The target is a bacterial PhnA protein N-terminal proteobacterial domain-containing protein.

Target sequence: MSKKSQSKKQERTQSLNYFGKDLVRRCAAHCELCAAGSVPLSIFEVEPVPKEPELKHCLMICELCQQNLLRPKKMQVNHWRCLTTTIWSEVTAAKVVAVVVLQYLAADHAWAQEYLEQAYLDAQEQAWVDDWSL

Starting minibinder sequence: NELELALEFKFKFIEDMIEVYEEELEEGEGKFFEVSSDDSIEEQVEEAIKYYLETGSAYFPGVPYGDEEAAKRALKAAKKALKKQKKKAKKQ

Predicted starting complex, target first:
Amino acid sequence: MSKKSQSKKQERTQSLNYFGKDLVRRCAAHCELCAAGSVPLSIFEVEPVPKEPELKHCLMICELCQQNLLRPKKMQVNHWRCLTTTIWSEVTAAKVVAVVVLQYLAADHAWAQEYLEQAYLDAQEQAWVDDWSL
Amino acid sequence: NELELALEFKFKFIEDMIEVYEEELEEGEGKFFEVSSDDSIEEQVEEAIKYYLETGSAYFPGVPYGDEEAAKRALKAAKKALKKQKKKAKKQ
């Protein structure tokens, strides 16, 4: 990576840390995707990542969720059984991720399709889901 | 330099965590630390802060809901550990 590219990554990470109080309050010490407690959490930006950092695109998630999102072909499929709860999240970004993951899994897993049938998305949430995929 | 700036922003995040947990404890709603029955609260909190400074991943060692004295100990330990780490960073 170039020197200029590393500096931009550091600036973005520092800007994301400005959301710290809001994220700590909202996550209540639990992963915002799988609800796991007592695990390390980090800031995760939901795609499509905006040019300027936005709180609404940020989640506090555990490492297992992050690994499963970053390497979907190697994901632990049964980990995502928790998404039956996450599709009802009041955190819009978490709901969007849940639906995107379930759509990815539904081709091979009937339970994921069943969860999708229970989900309700408003127009803005649906548009966000339609803007990216795993 | 860039390492010092990155570390300063990590300290800020820890300060923000502490402030939020203090607010929640005062409101009687805090359940933000989970503690093993076998381990010292102070050691778990210090280790969590060191882990965050090394990795950028915030580990929230917990306190049982409704145990105000354990929560106060954890917050005191977090403030002490943060001050210790800030001192260590300045000597470098």

All structures and outcomes here are computed rather than measured, so real binding may differ.

## Round 1: D16N+E34F

The starting design is the first template. Its Asp16, in helix 1, rests against target Lys21, and its loop residue Glu34 hydrogen-bonds to target Ser38. When D16N+E34F is applied, binding is predicted to weaken. The variant has no reliable placement on the target, so the contacts cannot show which substitution is responsible.

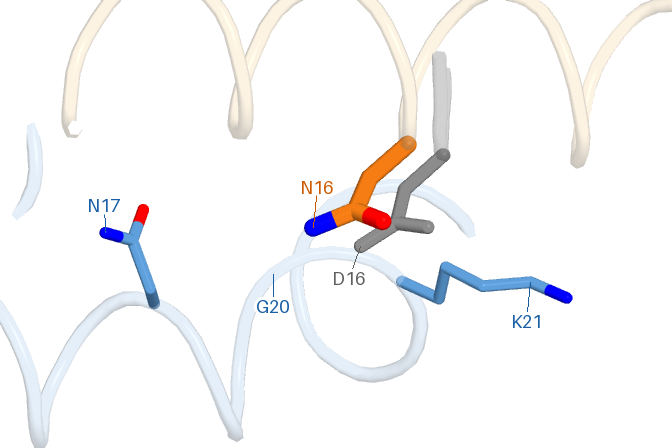
D16N beside target Asn17, Gly20 and Lys21, with the old side chain gray, the new one orange and target residues blue. Dashes in these pictures mark polar contacts in a single prediction; the discussion ignores those that don't recur across predictions.

## Round 2: A58L

Binder Ala58, in a loop, shares a backbone hydrogen bond with target Leu41. Compared with the template, A58L is predicted to bind more strongly and takes its place. The hydrogen bond persists, while binder Phe13 and Phe60 both gain contact with target Met60. Leucine may help indirectly, by settling the loop and the nearby aromatic rings.

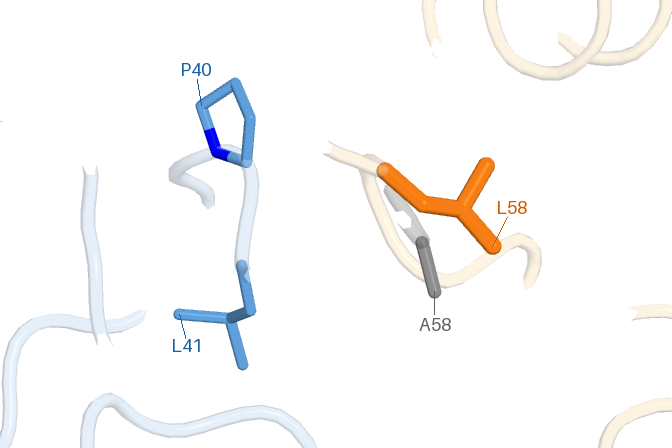
A58L beside target Pro40 and Leu41.

## Round 3: F13Y+S57R

Binder Phe13, in helix 1, touches target Gly20, Val24, Ile43 and Met60, while loop residue Ser57 meets target Pro40 and hydrogen-bonds to target Glu63. The binder is changed by F13Y+S57R. What follows is a large predicted impairment, with no dependable pose. Burying a hydroxyl in a nonpolar patch may be costly, or arginine may crowd the loop.

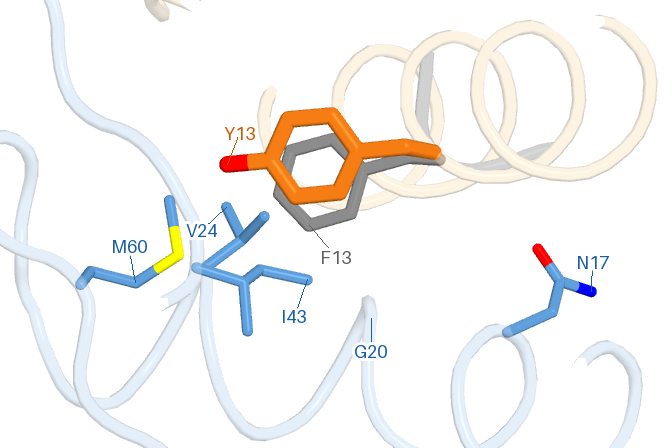
F13Y laid onto the template's pose, with target Asn17, Gly20, Val24, Ile43 and Met60.

## Round 4: K12Q

Binder Lys12, in helix 1, has no consistent contact with the target. In the model, K12Q renders the binder less sticky. Glutamine finds no steady partner either, and binder Phe60 loses touch with target Met60. The effect seems indirect, and the local contacts do not explain it.

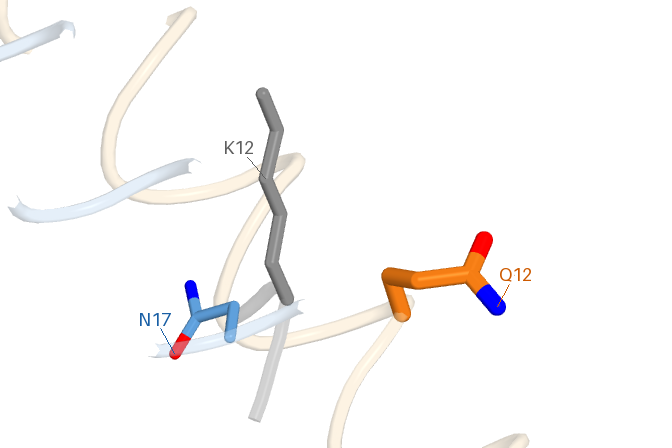
K12Q beside target Asn17.

## Round 5: E24N

Binder Glu24, also in helix 1, makes no lasting target contact. With E24N, the hold on the target is expected to loosen. Asparagine makes none either, leaving the cause open, though its poorer tendency to form helices could contribute.

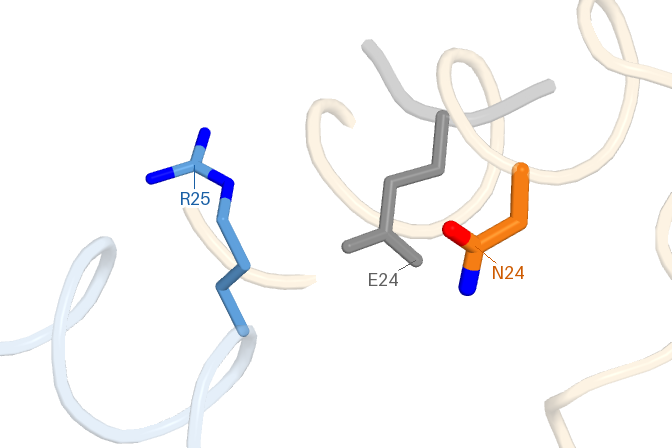
E24N beside target Arg25.

## Round 6: D16T

Binder Asp16 lies against target Gly20 and Lys21. Set against the template, D16T is modelled as weaker. Threonine keeps both contacts, and new salt bridges join binder Glu23 to target Lys21 and binder Glu24 to target Arg25. These gains do not account for the decline; perhaps the branched threonine suits the helix poorly.

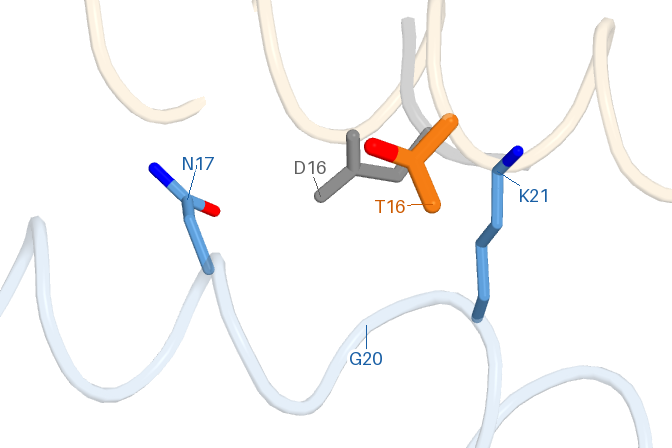
D16T beside target Asn17, Gly20 and Lys21.

## Round 7: F13R+F60I

Binder Phe13 covers the nonpolar patch around target Val24 and Met60. Binder Phe60 reaches the same pair from its loop, along with target Cys27, Ala29 and Leu41. After F13R+F60I, predicted binding is severely impaired, and no credible complex emerges. A charge on this patch and the loss of both rings are plausible causes that cannot be separated here.

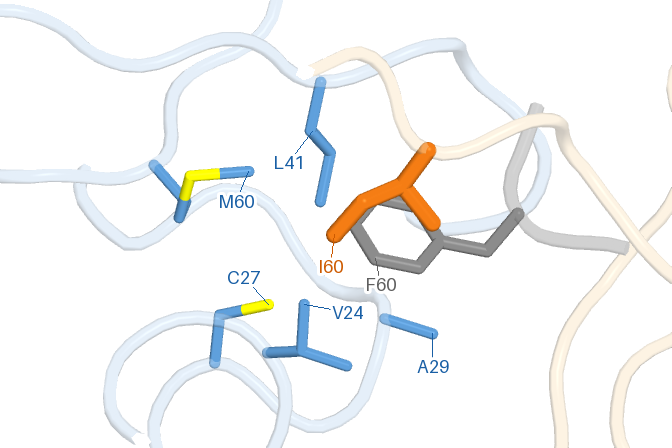
F60I among target Val24, Cys27, Ala29, Leu41 and Met60.

## Round 8: F60L

Binder Phe60, which spans the patch from target Ala29 to Met60, now changes alone. F60L is predicted to leave the binder less sticky. Leucine retains only target Ala29, although binder Phe13 picks up target Asn17. Hydrophobicity alone appears insufficient: the site probably needs the reach and flat face of the ring.

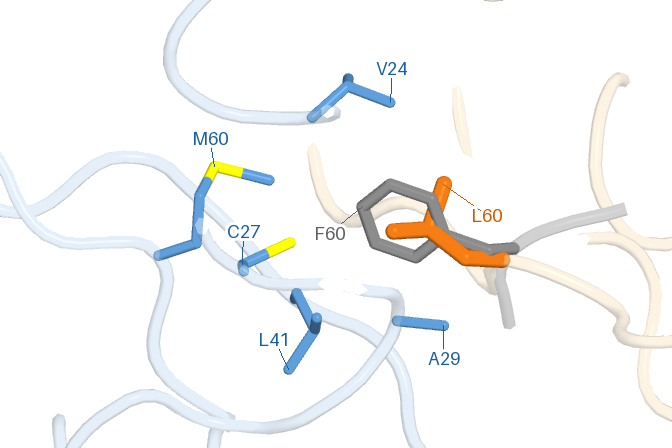
F60L among target Val24, Cys27, Ala29, Leu41 and Met60.

## Round 9: Y51N+F60V

Binder Tyr51, in helix 2, leans on target Pro40 and hydrogen-bonds to target Glu63, while binder Phe60 fills the nonpolar patch. When Y51N+F60V is applied, binding is expected to weaken sharply. The model cannot place the variant with confidence. Valine likely falls short as leucine does, and asparagine may be too small to reach tyrosine's partners.

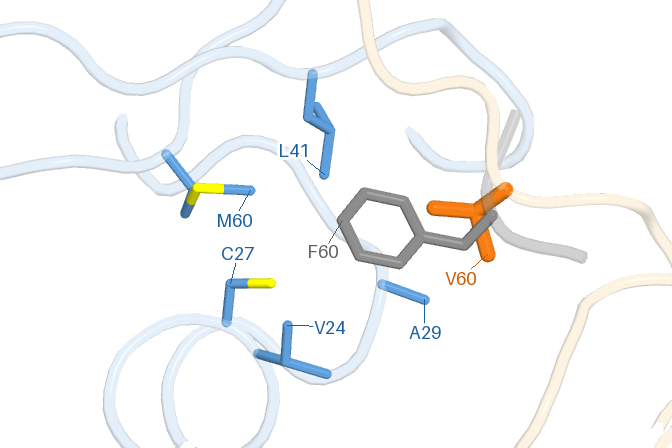
F60V among target Val24, Cys27, Ala29, Leu41 and Met60.

## Round 10: F9D+S57V

Binder Phe9, in helix 1, contacts target Thr13 and Asn17, and binder Ser57 hydrogen-bonds to target Glu63. Relative to the template, F9D+S57V is computed to be far weaker, and its pose is uncertain. Aspartate trades a broad packing surface for a charge, and valine has no hydroxyl to offer; either could matter.

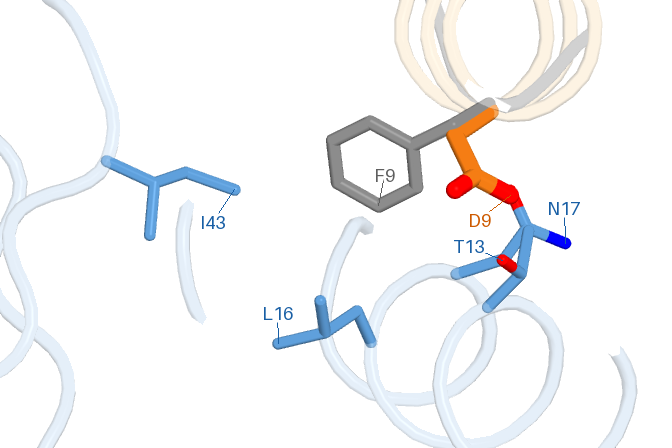
F9D laid onto the template's pose, with target Thr13, Leu16, Asn17 and Ile43.

## Round 11: L5E+D16N

In binder helix 1, Leu5 has no stable target contact, while Asp16 touches target Gly20 and Lys21. The binder receives L5E+D16N. Predicted binding is enhanced, and this variant becomes the template.

Glu5 only grazes target Gln10, and Asn16 keeps aspartate's contacts. A neutral amide may sit more comfortably against the target helix, but neither substitution is isolated. The result also hints that E34F is the liability in round 1.

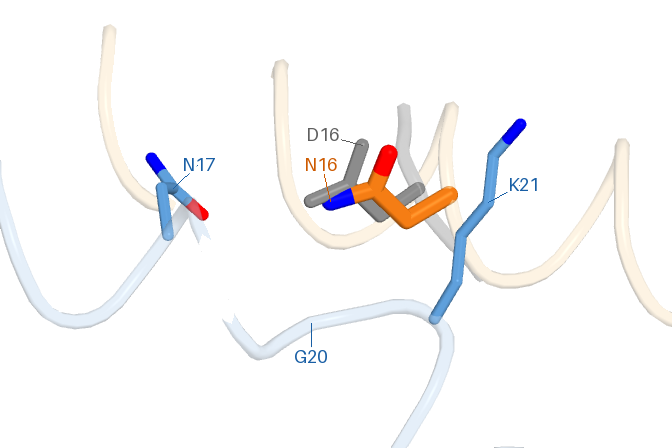
D16N beside target Asn17, Gly20 and Lys21.

## Round 12: F32V+G56F

In the binder's loops, Phe32 brushes target Ala28, and Gly56 just reaches target Leu41 and Ser42. F32V+G56F makes the modelled binder much less sticky, with no well-defined pose. Such faint contacts explain little. The loops may rely on glycine's flexibility or phenylalanine's bulk for their shape.

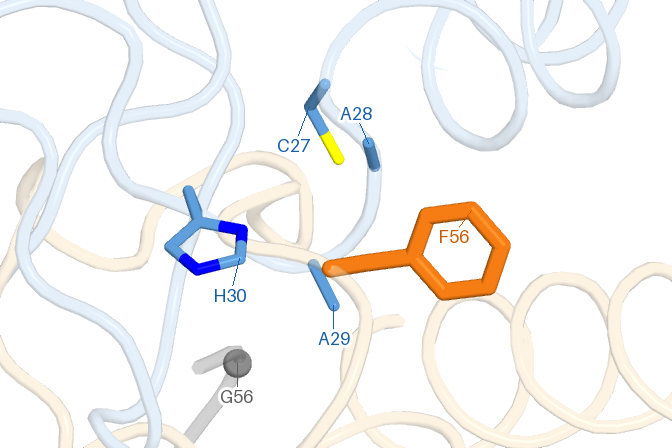
G56F laid onto the template's pose, with target Cys27, Ala28, Ala29 and His30.

## Round 13: V20M+E23D

On binder helix 1, Val20 nestles among target Lys21, Val24 and Arg25, and Glu23 forms a salt bridge with that arginine. With V20M+E23D, the hold on the target is predicted to weaken greatly. No trustworthy pose results. Methionine may be too long for the niche, or aspartate too short for the bridge.

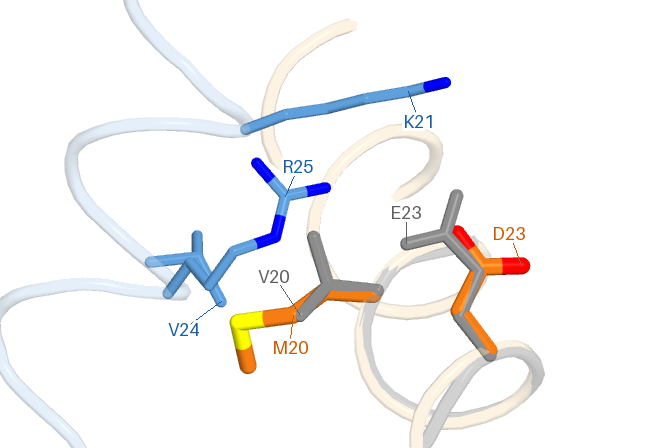
V20M+E23D laid onto the template's pose, with target Lys21, Val24 and Arg25.

## Round 14: Y51K+K83E

Binder Tyr51 engages target Pro40 and Glu63, whereas binder Lys83, in helix 3, has no regular target partner. Against the template, Y51K+K83E is predicted to be much weaker and cannot be placed reliably. Losing the ring against proline would fit round 9 too, although a second substitution clouds both results.

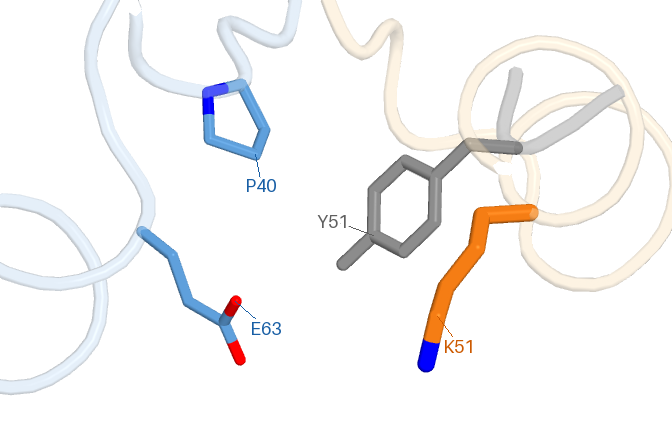
Y51K beside target Pro40 and Glu63.

## Round 15: E5L+S57F

Binder Glu5 skims target Gln10, and binder Ser57 touches target Pro40 and hydrogen-bonds to target Glu63. The binder is changed by E5L+S57F. Computed binding improves, and both substitutions pass into the template.

The restored Leu5 rests on target Gln10. Phe57 gives up the hydrogen bond but spreads across target Pro40, Leu41, Ser42, Cys62, Glu63 and Gln66, and the backbone of binder Gly56 gains a hydrogen bond to target Ser42. The wider packing plausibly outweighs the lost bond, though Leu5 may contribute.

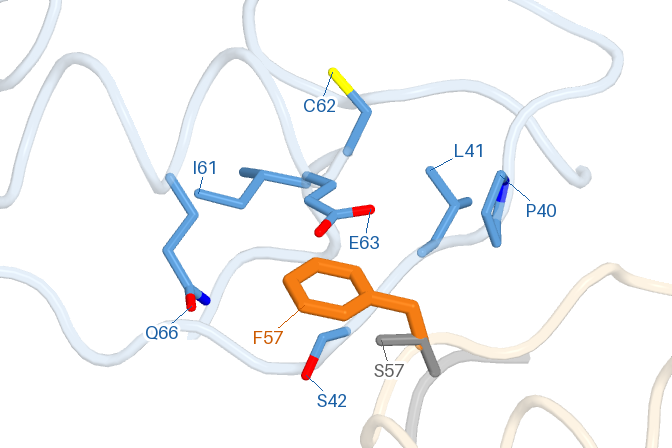
S57F among target Pro40, Leu41, Ser42, Ile61, Cys62, Glu63 and Gln66.

## Round 16: N16E+F57N

Binder Asn16 now hydrogen-bonds to the backbone of target Asn17, and binder Phe57 covers the surface around target Pro40 and Glu63. N16E+F57N is expected to render the binder far less sticky. No convincing complex forms. Glutamate cannot donate the amide's hydrogen bond, and asparagine probably cannot match the ring's coverage.

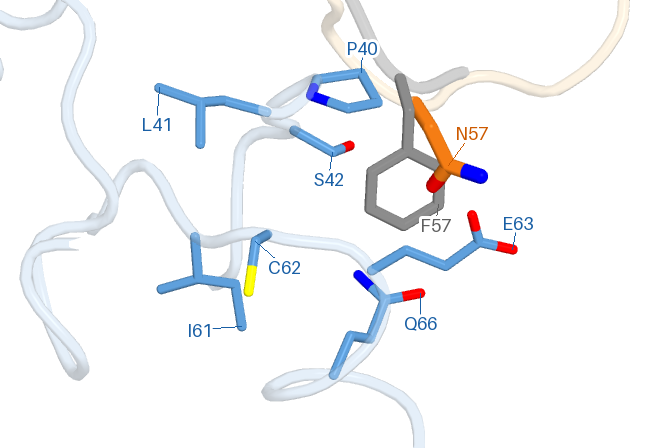
F57N laid onto the template's pose, with target Pro40, Leu41, Ser42, Ile61, Cys62, Glu63 and Gln66.

## Round 17: L5F+K12Y

Binder Leu5 contacts target Gln10, and binder Lys12 now lies against target Asn17. When L5F+K12Y is applied, predicted binding drops steeply, and the pose is unresolved. One or both rings may be too bulky for this polar stretch of the target helix.

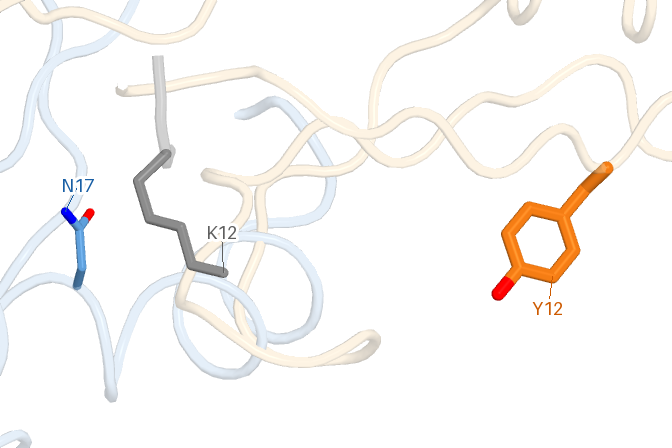
K12Y laid onto the template's pose, with target Asn17.

## Round 18: L5E+L58Y

Binder Leu5 touches target Gln10, and binder Leu58 pairs its backbone with that of target Leu41. Compared with the template, L5E+L58Y is modelled as far weaker. Glu5 has no steady target contact, while Tyr58 keeps the backbone bond. Since glutamate is tolerated in round 11, tyrosine may be disturbing the loop, but the contacts do not explain so large a drop.

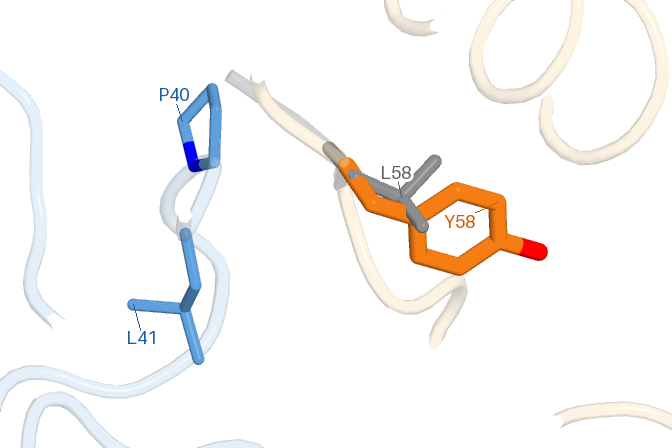
L58Y beside target Pro40 and Leu41.

## What the target wants

The best design comes from round 15. It differs from the start by D16N+S57F+A58L and is predicted to bind far more strongly.

Final sequence: NELELALEFKFKFIENMIEVYEEELEEGEGKFFEVSSDDSIEEQVEEAIKYYLETGFLYFPGVPYGDEEAAKRALKAAKKALKKQKKKAKKQ

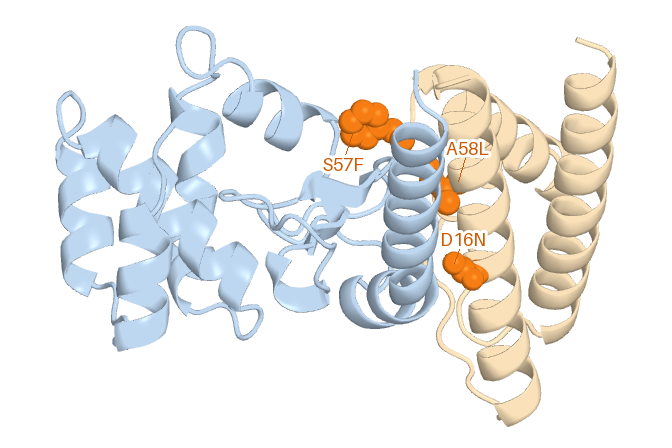
The whole final complex, with the target pale blue, the binder pale orange and side chains that differ from the start as orange spheres.

The predictions favor an aromatic center, with binder Phe13 and Phe60 sharing the nonpolar patch at target Val24 and Met60, and binder Phe9 extending it toward target Leu16 and Ile43. Around target Pro40, they favor the rings of binder Tyr51 and Phe57, next to a leucine at position 58 whose backbone bonds to target Leu41. Single substitutions support Phe60 and Leu58 directly; the other preferences in this group rest on paired changes.

Along binder helix 1, the favored design has a small amide at 16, a compact valine at 20, and Glu19 and Glu23 paired with target Lys21 and Arg25. Binder Lys12 and Glu24 are worth keeping even without obvious contacts. The predictions argue against shrinking the interface rings or making them polar, and suggest caution with added bulk at binder positions 5, 12, 20 and 56, or beyond leucine at 58.